# Reading an antibody interface on a bacterial acylphosphatase

The surface this antibody covers on bacterial acylphosphatase centres on an exposed strand rich in histidines and acidic residues, flanked by neighbouring strands, a helix and loops.

Target: MAGPADARGHPGDGGHDVGDGGTRAVRLEVRGHVQGVGFRWFVREKARRWGCQGWVRNHPDGTVLIVVRGESHQVGGLLEDVRRGPPGARVDAIHEHPAHDDDFPHPFEIRKDR

Starting antibody Fv: VH: QVQLVQSGAEVKKPGSSVKVSCKASGGSYSSYALSWVRQAPGQGLEWMGWIVILDGNSNYAQKFQGRVIITADESSNTAYMELNSLKSEDTAVYYCAKTDHFETIKGGKPHFPYRVIWGQGTMVTVSS VL: DIVLTQTPLSLPVSLGDQASISCRSSQSVLNGFGYNSLHWYLQKPGQSPKLLIYKASNRQSGVPDRFSGSGSGTDFTLKISRVEAEDLGVYFCSQEDYGGRYTFGAGTKLELK

Here is the predicted structure of the unmutated complex.
């Protein structure tokens, strides 16, 4: 799972095109006290400020699902915002999953609950 | 605590198909991917593909594209792998595996555990 | 697909020896979240693989401290400081790329001389 921004972020070894640079896409499942606290609006606002594409929704199990694509630093910045969450939220864990053939709308949007 | 229980061994003829099931029990299954991995006798591991049980999103290894169909039934927490047009080289143990990449947030310091659970394996023998 | 090359493929040892197994990736496995998506498994005869080391250097719970993993980017090493009989079997490295695609090394059989 992602930690702080990549400390190695220096060019020169081709790392940007081998799993570490350029565009990133990911599914994030956020667990904790995260529904009913403005979390989806918070995520949309932050994602749009970073320039990320994708969407966020509530899941019936009490979690928030974020599907996001952007440059590595944009996705990393959003992840740091998500770790903090809005006032009233408490983020306990974030599960990362690959995003394959997902839809990534621009601008970033809130989707209807499933 | 989480267990993956697979269907029983199968003996198949060349040209036929096999469908192996993998039922997950315990824990939350919201967003994780369930992979299928095979191992021919005396050989290494080959990843075949995965599926997210929640929404059916899937990804296939190029080698198996067009021959494998991975599906899921969210209501029963079960994934399936169907391999078509069987040949003798498809004789292998077929495993399902669940991986979970996550972080826990406590005191502002992230911790990045990784978990993997393997099913018990399903032997598929293809012989004429 | 990322190719993982393990060396050696067979590693004869005596009990008490140090063992060292290499895994080289054709592309960097350091992801944009700051960790190496490279893991080590031990598979004993008749069993499913068992996770030993995750994200290059972290021991799984219950794994003895004689096992250590190191490396970053493309070059990774698993070391066993003092081989015991229970350590015999086949060791695999694995990786997950950005697209969620997995590959495995061919394996290293750790066996008695």
């Amino acid at each position: 799972m992602a930690g702080p921004a990549d400390a190695r972020g220096h060019p020169g070894d081709g790392g940007h095109d081998v799993g570490d640079g350029g565009t990133r896409a990911v599914r994030l499942e956020v667990r904790g006290h995260v529904q009913g606290v403005g979390f989806r609006w918070f995520v949309r606002e932050k994602a749009r400020r970073w320039g990320c594409q994708g969407w966020v929704r509530n899941h019936p199990d009490g979690t928030v699902l974020i599907v996001v694509r952007g440059e590595s630093h944009q996705v990393g910045g959003l992840l740091e915002d998500v770790r903090r969450g809005p006032p009233g939220a408490r983020v306990d864990a974030i599960h990362e999953h690959p995003a394959h053939d997902d839809d990534f709308p621009h601008p970033f949007e809130i989707r209807k609950d499933r | 605590q989480v267990q993956l229980v697979q269907s029983g061994a199968e003996v198949k003829k060349p040209g036929s198909s096999v469908k192996v099931s993998c039922k997950a029990s315990g824990g939350s299954y919201s967003s994780y991917a369930l992979s299928w991995v095979r191992q021919a006798p005396g050989q290494g591991l080959e990843w075949m593909g995965w599926i997210v049980i929640l929404d059916g999103n899937s990804n296939y290894a190029q080698k198996f594209q067009g021959r494998v169909i991975i599906t899921a039934d969210e209501s029963s927490n079960t994934a399936y792998m169907e391999l078509n047009s069987l040949k003798s080289e498809d004789t292998a143990v077929y495993y399902c595996a669940k991986t979970d990449h996550f972080e826990t947030i406590k005191g502002g310091k992230p911790h990045f555990p990784y978990r993997v659970i393997w099913g018990q394996g399903t032997m598929v023998t293809v012989s004429s | 697909d990322i190719v993982l090359t393990q060396t050696p493929l067979s590693l004869p040892v005596s009990l008490g020896d140090q063992a060292s197994i290499s895994c080289r990736s054709s592309q960097s496995v350091l992801n944009g979240f700051g960790y190496n998506s490279l893991h080590w498994y031990l598979q004993k005869p008749g069993q499913s693989p068992k996770l030993l080391i995750y994200k290059a250097s972290n021991r799984q719970s219950g794994v003895p401290d004689r096992f250590s993993g190191s490396g970053s980017g493309t070059d990774f090493t698993l070391k066993i400081s003092r081989v015991e009989a229970e350590d015999l079997g086949v060791y695999f490295c694995s990786q997950e790329d950005y697209g969620g695609r997995y590959t495995f090394g061919a394996g290293t059989k750790l066996e008695l001389k």

Antibody residues carry H: (heavy chain) or L: (light chain), and unprefixed residues are the target's. Numbering is sequential along each chain. At the start, CDR-H3 lies along the strand, making backbone hydrogen bonds to D92, I94 and E96. CDR-H2 reaches R27 and H100, while the light chain covers R24 and L79.

Every structure and outcome here is computed, with nothing measured in the lab. Each design is built on the baseline, the best so far, and compared with it.

## 1. H:S28T, H:N57E, H:F102T, L:N31D

By prediction, this variant may well bind far less tightly than the baseline. It has no reliable pose, so we reason from the old contacts. H:N57 hydrogen-bonds to the H100 backbone, and glutamate cannot donate such a bond. H:F102 rests against H95, where threonine offers less surface. Either swap could matter; the other positions make little or no contact.

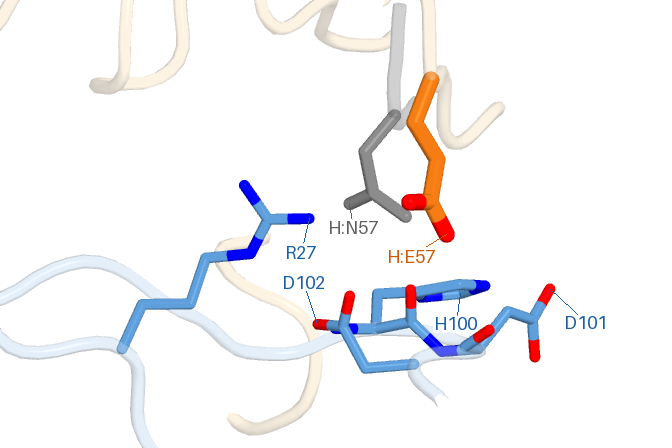
H:N57E on the baseline pose near R27, H100, D101 and D102, with the old side chain gray, the new one orange and target residues blue. Throughout, dashed lines are the polar contacts of just the one model drawn; the text goes by what most predictions agree on, which may be fewer bonds.

## 2. H:S28H, H:A33P, H:I105L, L:S28R

Given these swaps, the model expects greatly improved binding. H:A33 only grazes H97, whereas proline's ring sits against H97 and P98. H:L105 keeps the backbone bond to D92 and the packing on R83 and V91, and adds packing on D92 and I94. H:H28 has no steady partner, and L:R28 brushes H16 and D17. A snugger fit along the strand plausibly helps, though the pose also shifts. All four swaps enter the baseline.

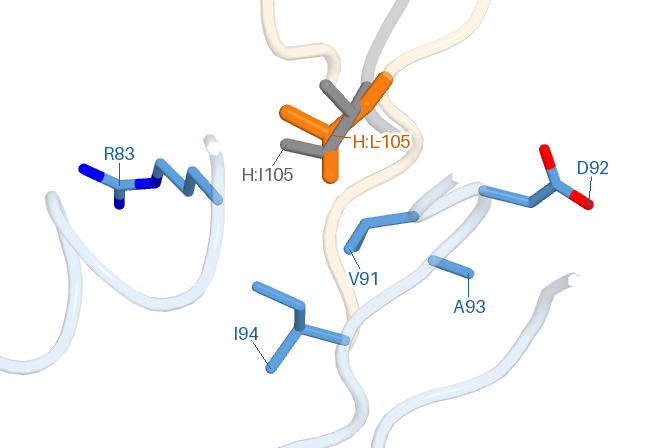
H:I105L beside R83, V91, D92 and I94.

## 3. H:S31R, H:V52A, H:S58T, H:H101N

With these swaps, the antibody is predicted to grip the target much worse, and its placement becomes uncertain. H:S31 hydrogen-bonds to E29; arginine could pair with that acid, but may crowd the nearby R31. H:H101 bonds to E96 through its backbone, which asparagine could also do. H:V52 and H:S58 are peripheral. The contacts single out no cause.

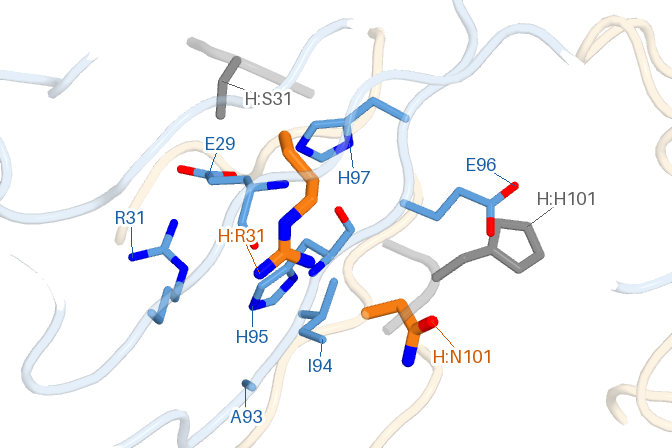
H:S31R and H:H101N on the baseline pose, near E29, R31 and E96.

## 4. H:H101R, L:L30W, L:Y98D, L:G100A

In the model, this variant looks like a far worse binder than the baseline. No dependable pose emerges. L:L30 lies against D17 and L:Y98 against R24. Tryptophan demands more room, while aspartate offers R24 a charge but removes the broad packing surface. Added bulk at H:101, beside E96, or L:100, near P98, could also interfere.

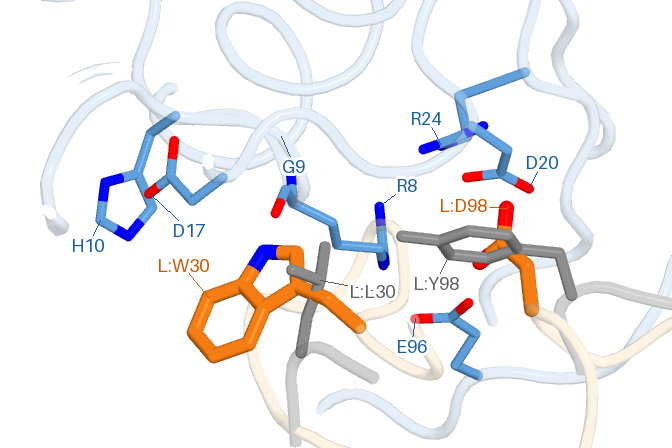
L:Y98D and L:L30W on the baseline pose, near D17, D20 and R24.

## 5. H:W50V, H:D55W, H:L105Y, L:L30D

This combination may well bind much less tightly, the model suggests. In a shifted pose, H:V50 loses tryptophan's contact with P98 and H100, and L:D30 leaves D17. H:W55 gives up the R27 salt bridge to lie against R27, W55, L65, V67 and H97, also hydrogen-bonding to H97. H:Y105 hydrogen-bonds to R83 but lets go of the strand. The new contacts apparently cannot make up for the combined losses.

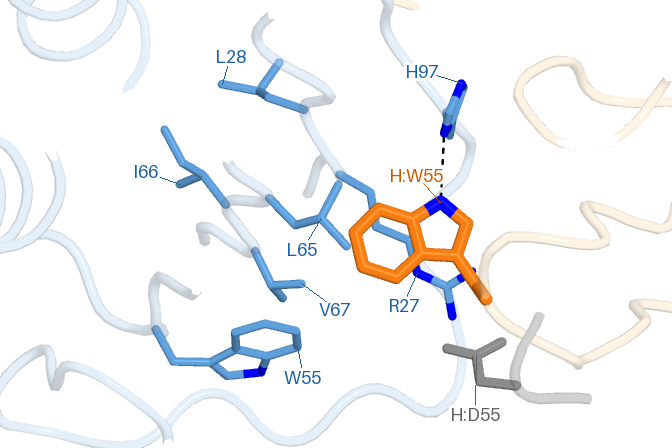
H:D55W among target residues R27, W55, L65, V67 and H97.

## 6. H:Y32E, H:H101T, H:F112D, L:Y98E

For these swaps, expected binding is sharply diminished. The model cannot place the antibody with confidence. H:Y32 hydrogen-bonds to R31 and H95 and packs against H95 and H97, L:Y98 covers R24, and H:F112 skims R83. Replacing all three rings with acids may be too much beside an already acidic strand. The effect of H:H101T, next to E96, cannot be separated out.

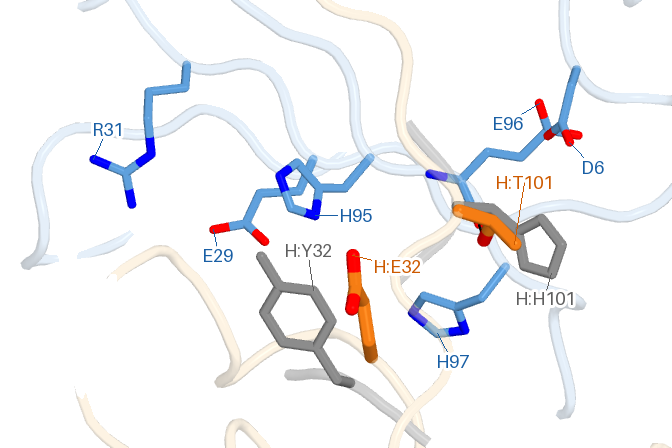
H:Y32E and H:H101T near E29, R31, H95, E96 and H97.

## 7. H:L105P, L:Y35D, L:Y98F, L:G100L

The predicted grip is far worse with these swaps, and no pose is trustworthy. H:L105 pairs its backbone with D92; proline lacks an amide hydrogen and may bend the loop away from the strand. L:Y35D puts an acid near E96, and L:G100L adds bulk near P98. L:Y98F keeps the ring that covers R24 and is chemically the mildest change.

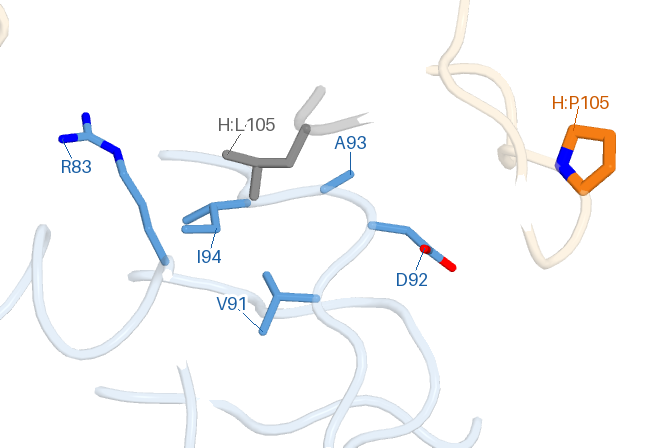
H:L105P on the baseline pose, beside R83, V91, D92 and I94.

## 8. H:Y32T, H:S58N, H:E103V, H:L105Y

Computationally, this variant looks neither better nor worse than the baseline, which stays. H:T32 loses tyrosine's hydrogen bonds but still touches H97. H:V103 loses the R83 salt bridge while keeping its backbone bond and packing with I94. H:Y105 rests on R83 and I94 without the D92 bond, and H:N58 remains marginal. As the pose shifts, H:D100 gains packing on H95. The lost polar contacts therefore seem replaceable, and H:L105Y alone is unlikely to explain design 5.

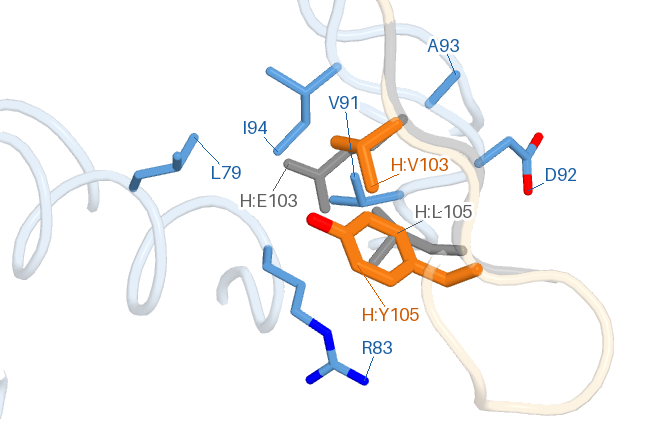
H:L105Y and H:E103V near R83, D92 and I94.

## 9. H:S31I, H:H101S, L:N31D, L:G32V

The model suggests that this variant may well bind far more tightly than the baseline. L:G32 has no steady contact, but valine settles against L79 and E96, and its backbone hydrogen-bonds to E96. The pose shifts, and the L:L30 backbone bonds to R24. H:I31 exchanges a hydrogen bond to E29 for packing, while H:S101 preserves the backbone bond to E96.

L:D31 sits close to the like charge of E96, so a successful set can include a seemingly unfavorable contact. The valine offers the clearest explanation, but it is not tested alone. All four swaps carry forward.

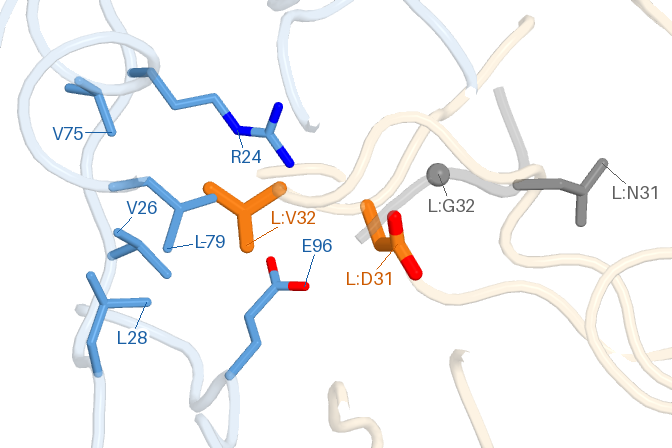
L:G32V and L:N31D near R24, L79 and E96, with the old binder laid onto the new pose.

## 10. H:D100L, H:E103W, L:Q27F, L:D31Y

Here the model expects greatly diminished binding. It finds no convincing pose. Leucine cannot reproduce the side-chain hydrogen bond from H:D100 to H95. H:E103W removes the R83 salt bridge, but design 8 tolerates that loss, so bulk is the likelier concern there. L:Q27F and L:D31Y add further rings near V18 and E96, respectively.

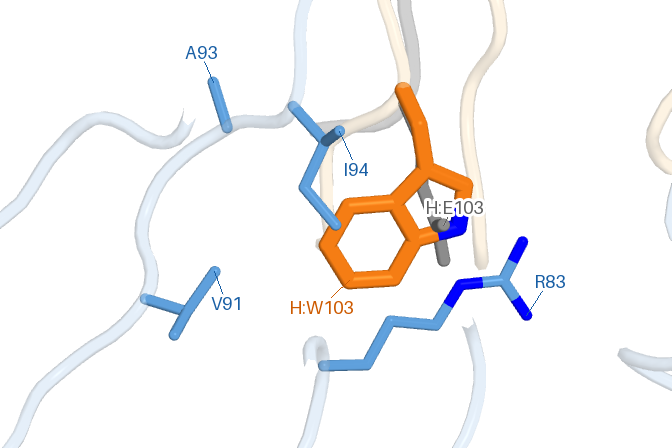
H:E103W beside R83, V91, A93 and I94.

## 11. H:S101P, L:L30N, L:Y35N, L:G99D

With these swaps, the modelled antibody grips the target much worse, and its position is unresolved. H:S101 pairs its backbone with E96, an arrangement that proline's ring could disrupt. Asparagine could in principle keep the backbone bond from L:30 to R24. L:Y35 has no steady contact and L:G99 only brushes H100, so proline is the leading suspect, though unproven.

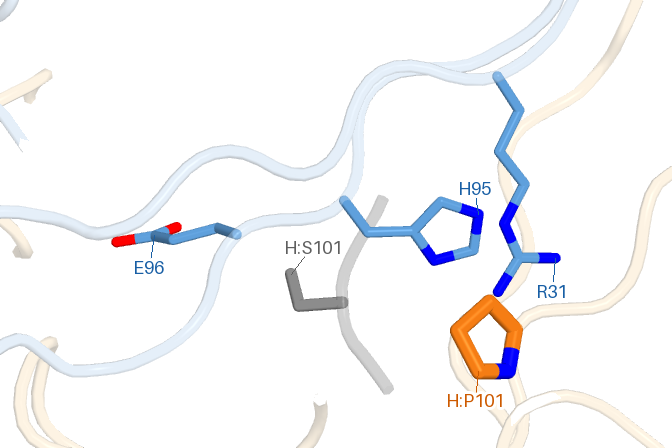
H:S101P on the baseline pose, near R31, H95 and E96.

## 12. H:Y32D, L:L30F, L:Y98L, L:G99T

This variant looks about equal to the baseline in predicted binding, and is not kept. H:D32 gives up hydrogen bonds to E29, R31 and H95 and packing on H97. L:F30 retains the backbone bond to R24, L:L98 keeps R24 but loses V18, and L:T99 stays peripheral. New packing on R27, H59 and H97 elsewhere may compensate. Neither tyrosine seems essential, and an acid at H:32 is not enough to explain design 6.

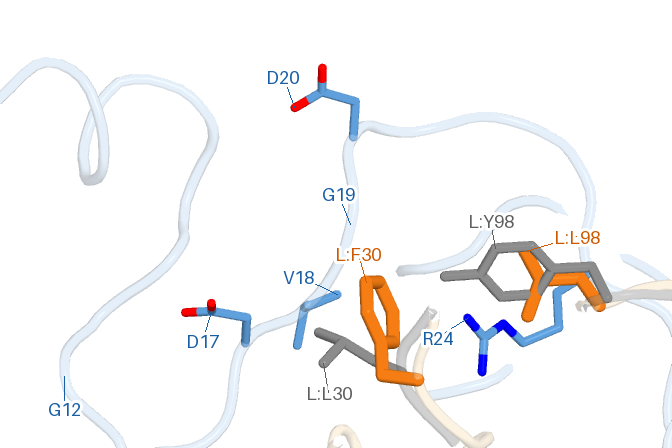
L:L30F and L:Y98L near V18, D20 and R24.

## 13. H:P33I, H:F102V, L:F33V, L:G100E

On the model's evidence, this variant may well bind far less tightly. No credible pose is found. Three well-seated rings disappear together: H:P33 on H97 and P98, H:F102 on H95, and L:F33 on L79, I94 and E96. Their branched replacements are still hydrophobic, suggesting that shape and reach matter. L:G100E also brings a charge near P98.

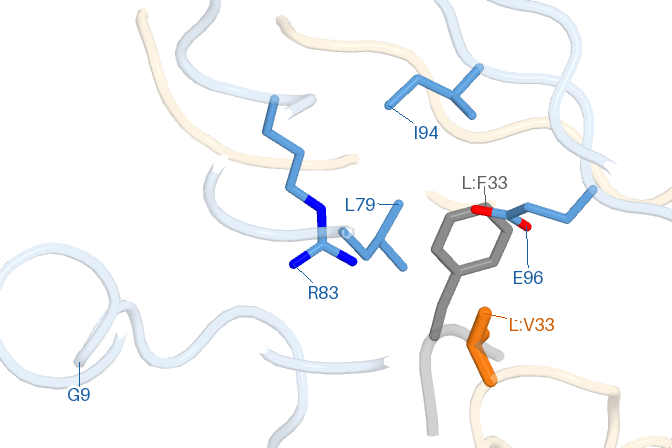
L:F33V near L79, I94 and E96.

## 14. H:S30G, H:L54P, H:F112I, L:R28L

Given these swaps, predicted binding is much diminished. The heavy-chain positions lose only faint contacts with H59, R57 and R83. L:R28 lies against D17, whereas leucine barely reaches it and offers no complementary charge. The pose shifts, and H:Y32 loses its hold on H95 and H97. These changes hardly explain so large a drop; altered loop shape may contribute.

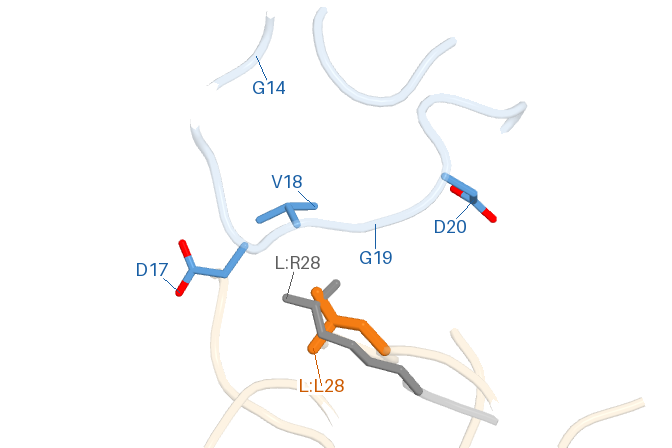
L:R28L near D17, V18 and D20.

## What the predictions favor

The best overall is design 9, predicted to bind far better than the start, with a confidently modelled interface. It carries H:S28H, H:S31I, H:A33P, H:H101S, H:I105L, L:S28R, L:N31D and L:G32V. In this pose, H:H28 packs against R31 and D61 and hydrogen-bonds to D61.

Final antibody Fv: VH: QVQLVQSGAEVKKPGSSVKVSCKASGGHYSIYPLSWVRQAPGQGLEWMGWIVILDGNSNYAQKFQGRVIITADESSNTAYMELNSLKSEDTAVYYCAKTDSFETLKGGKPHFPYRVIWGQGTMVTVSS VL: DIVLTQTPLSLPVSLGDQASISCRSSQRVLDVFGYNSLHWYLQKPGQSPKLLIYKASNRQSGVPDRFSGSGSGTDFTLKISRVEAEDLGVYFCSQEDYGGRYTFGAGTKLELK

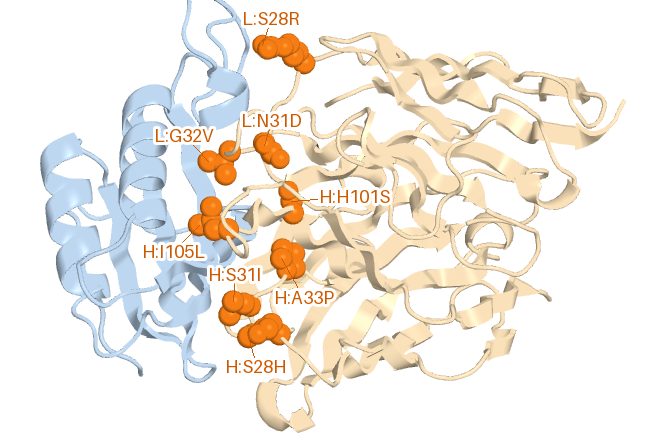
The final complex, with the target pale blue, the binder pale orange and side chains that differ from the start as orange spheres.

The predictions favor a CDR-H3 backbone that pairs with the exposed strand, especially H:101 with E96 and H:103 with I94. Serine suits H:101, glutamate or valine suits H:103, and leucine at H:105 fits R83 and V91 while bonding to D92.

Around that core, they favor close-fitting rings: proline at H:33 against H97 and P98, tryptophan at H:50 against P98 and H100, and phenylalanine at H:102 against H95. The L79 and E96 patch takes valine at L:32 and phenylalanine at L:33. Polar support comes from H:D55 with R27, H:N57 with H100 and H:D100 with H95. H:32 accepts varied side chains, and L:98 can cover R24 with tyrosine or leucine.

The predictions argue against proline in the strand-pairing stretch of CDR-H3, shrinking the well-seated rings at H:50, H:102 and L:33, and adding several acids or bulky side chains at once. Because every swap comes in a group, these preferences remain inferences.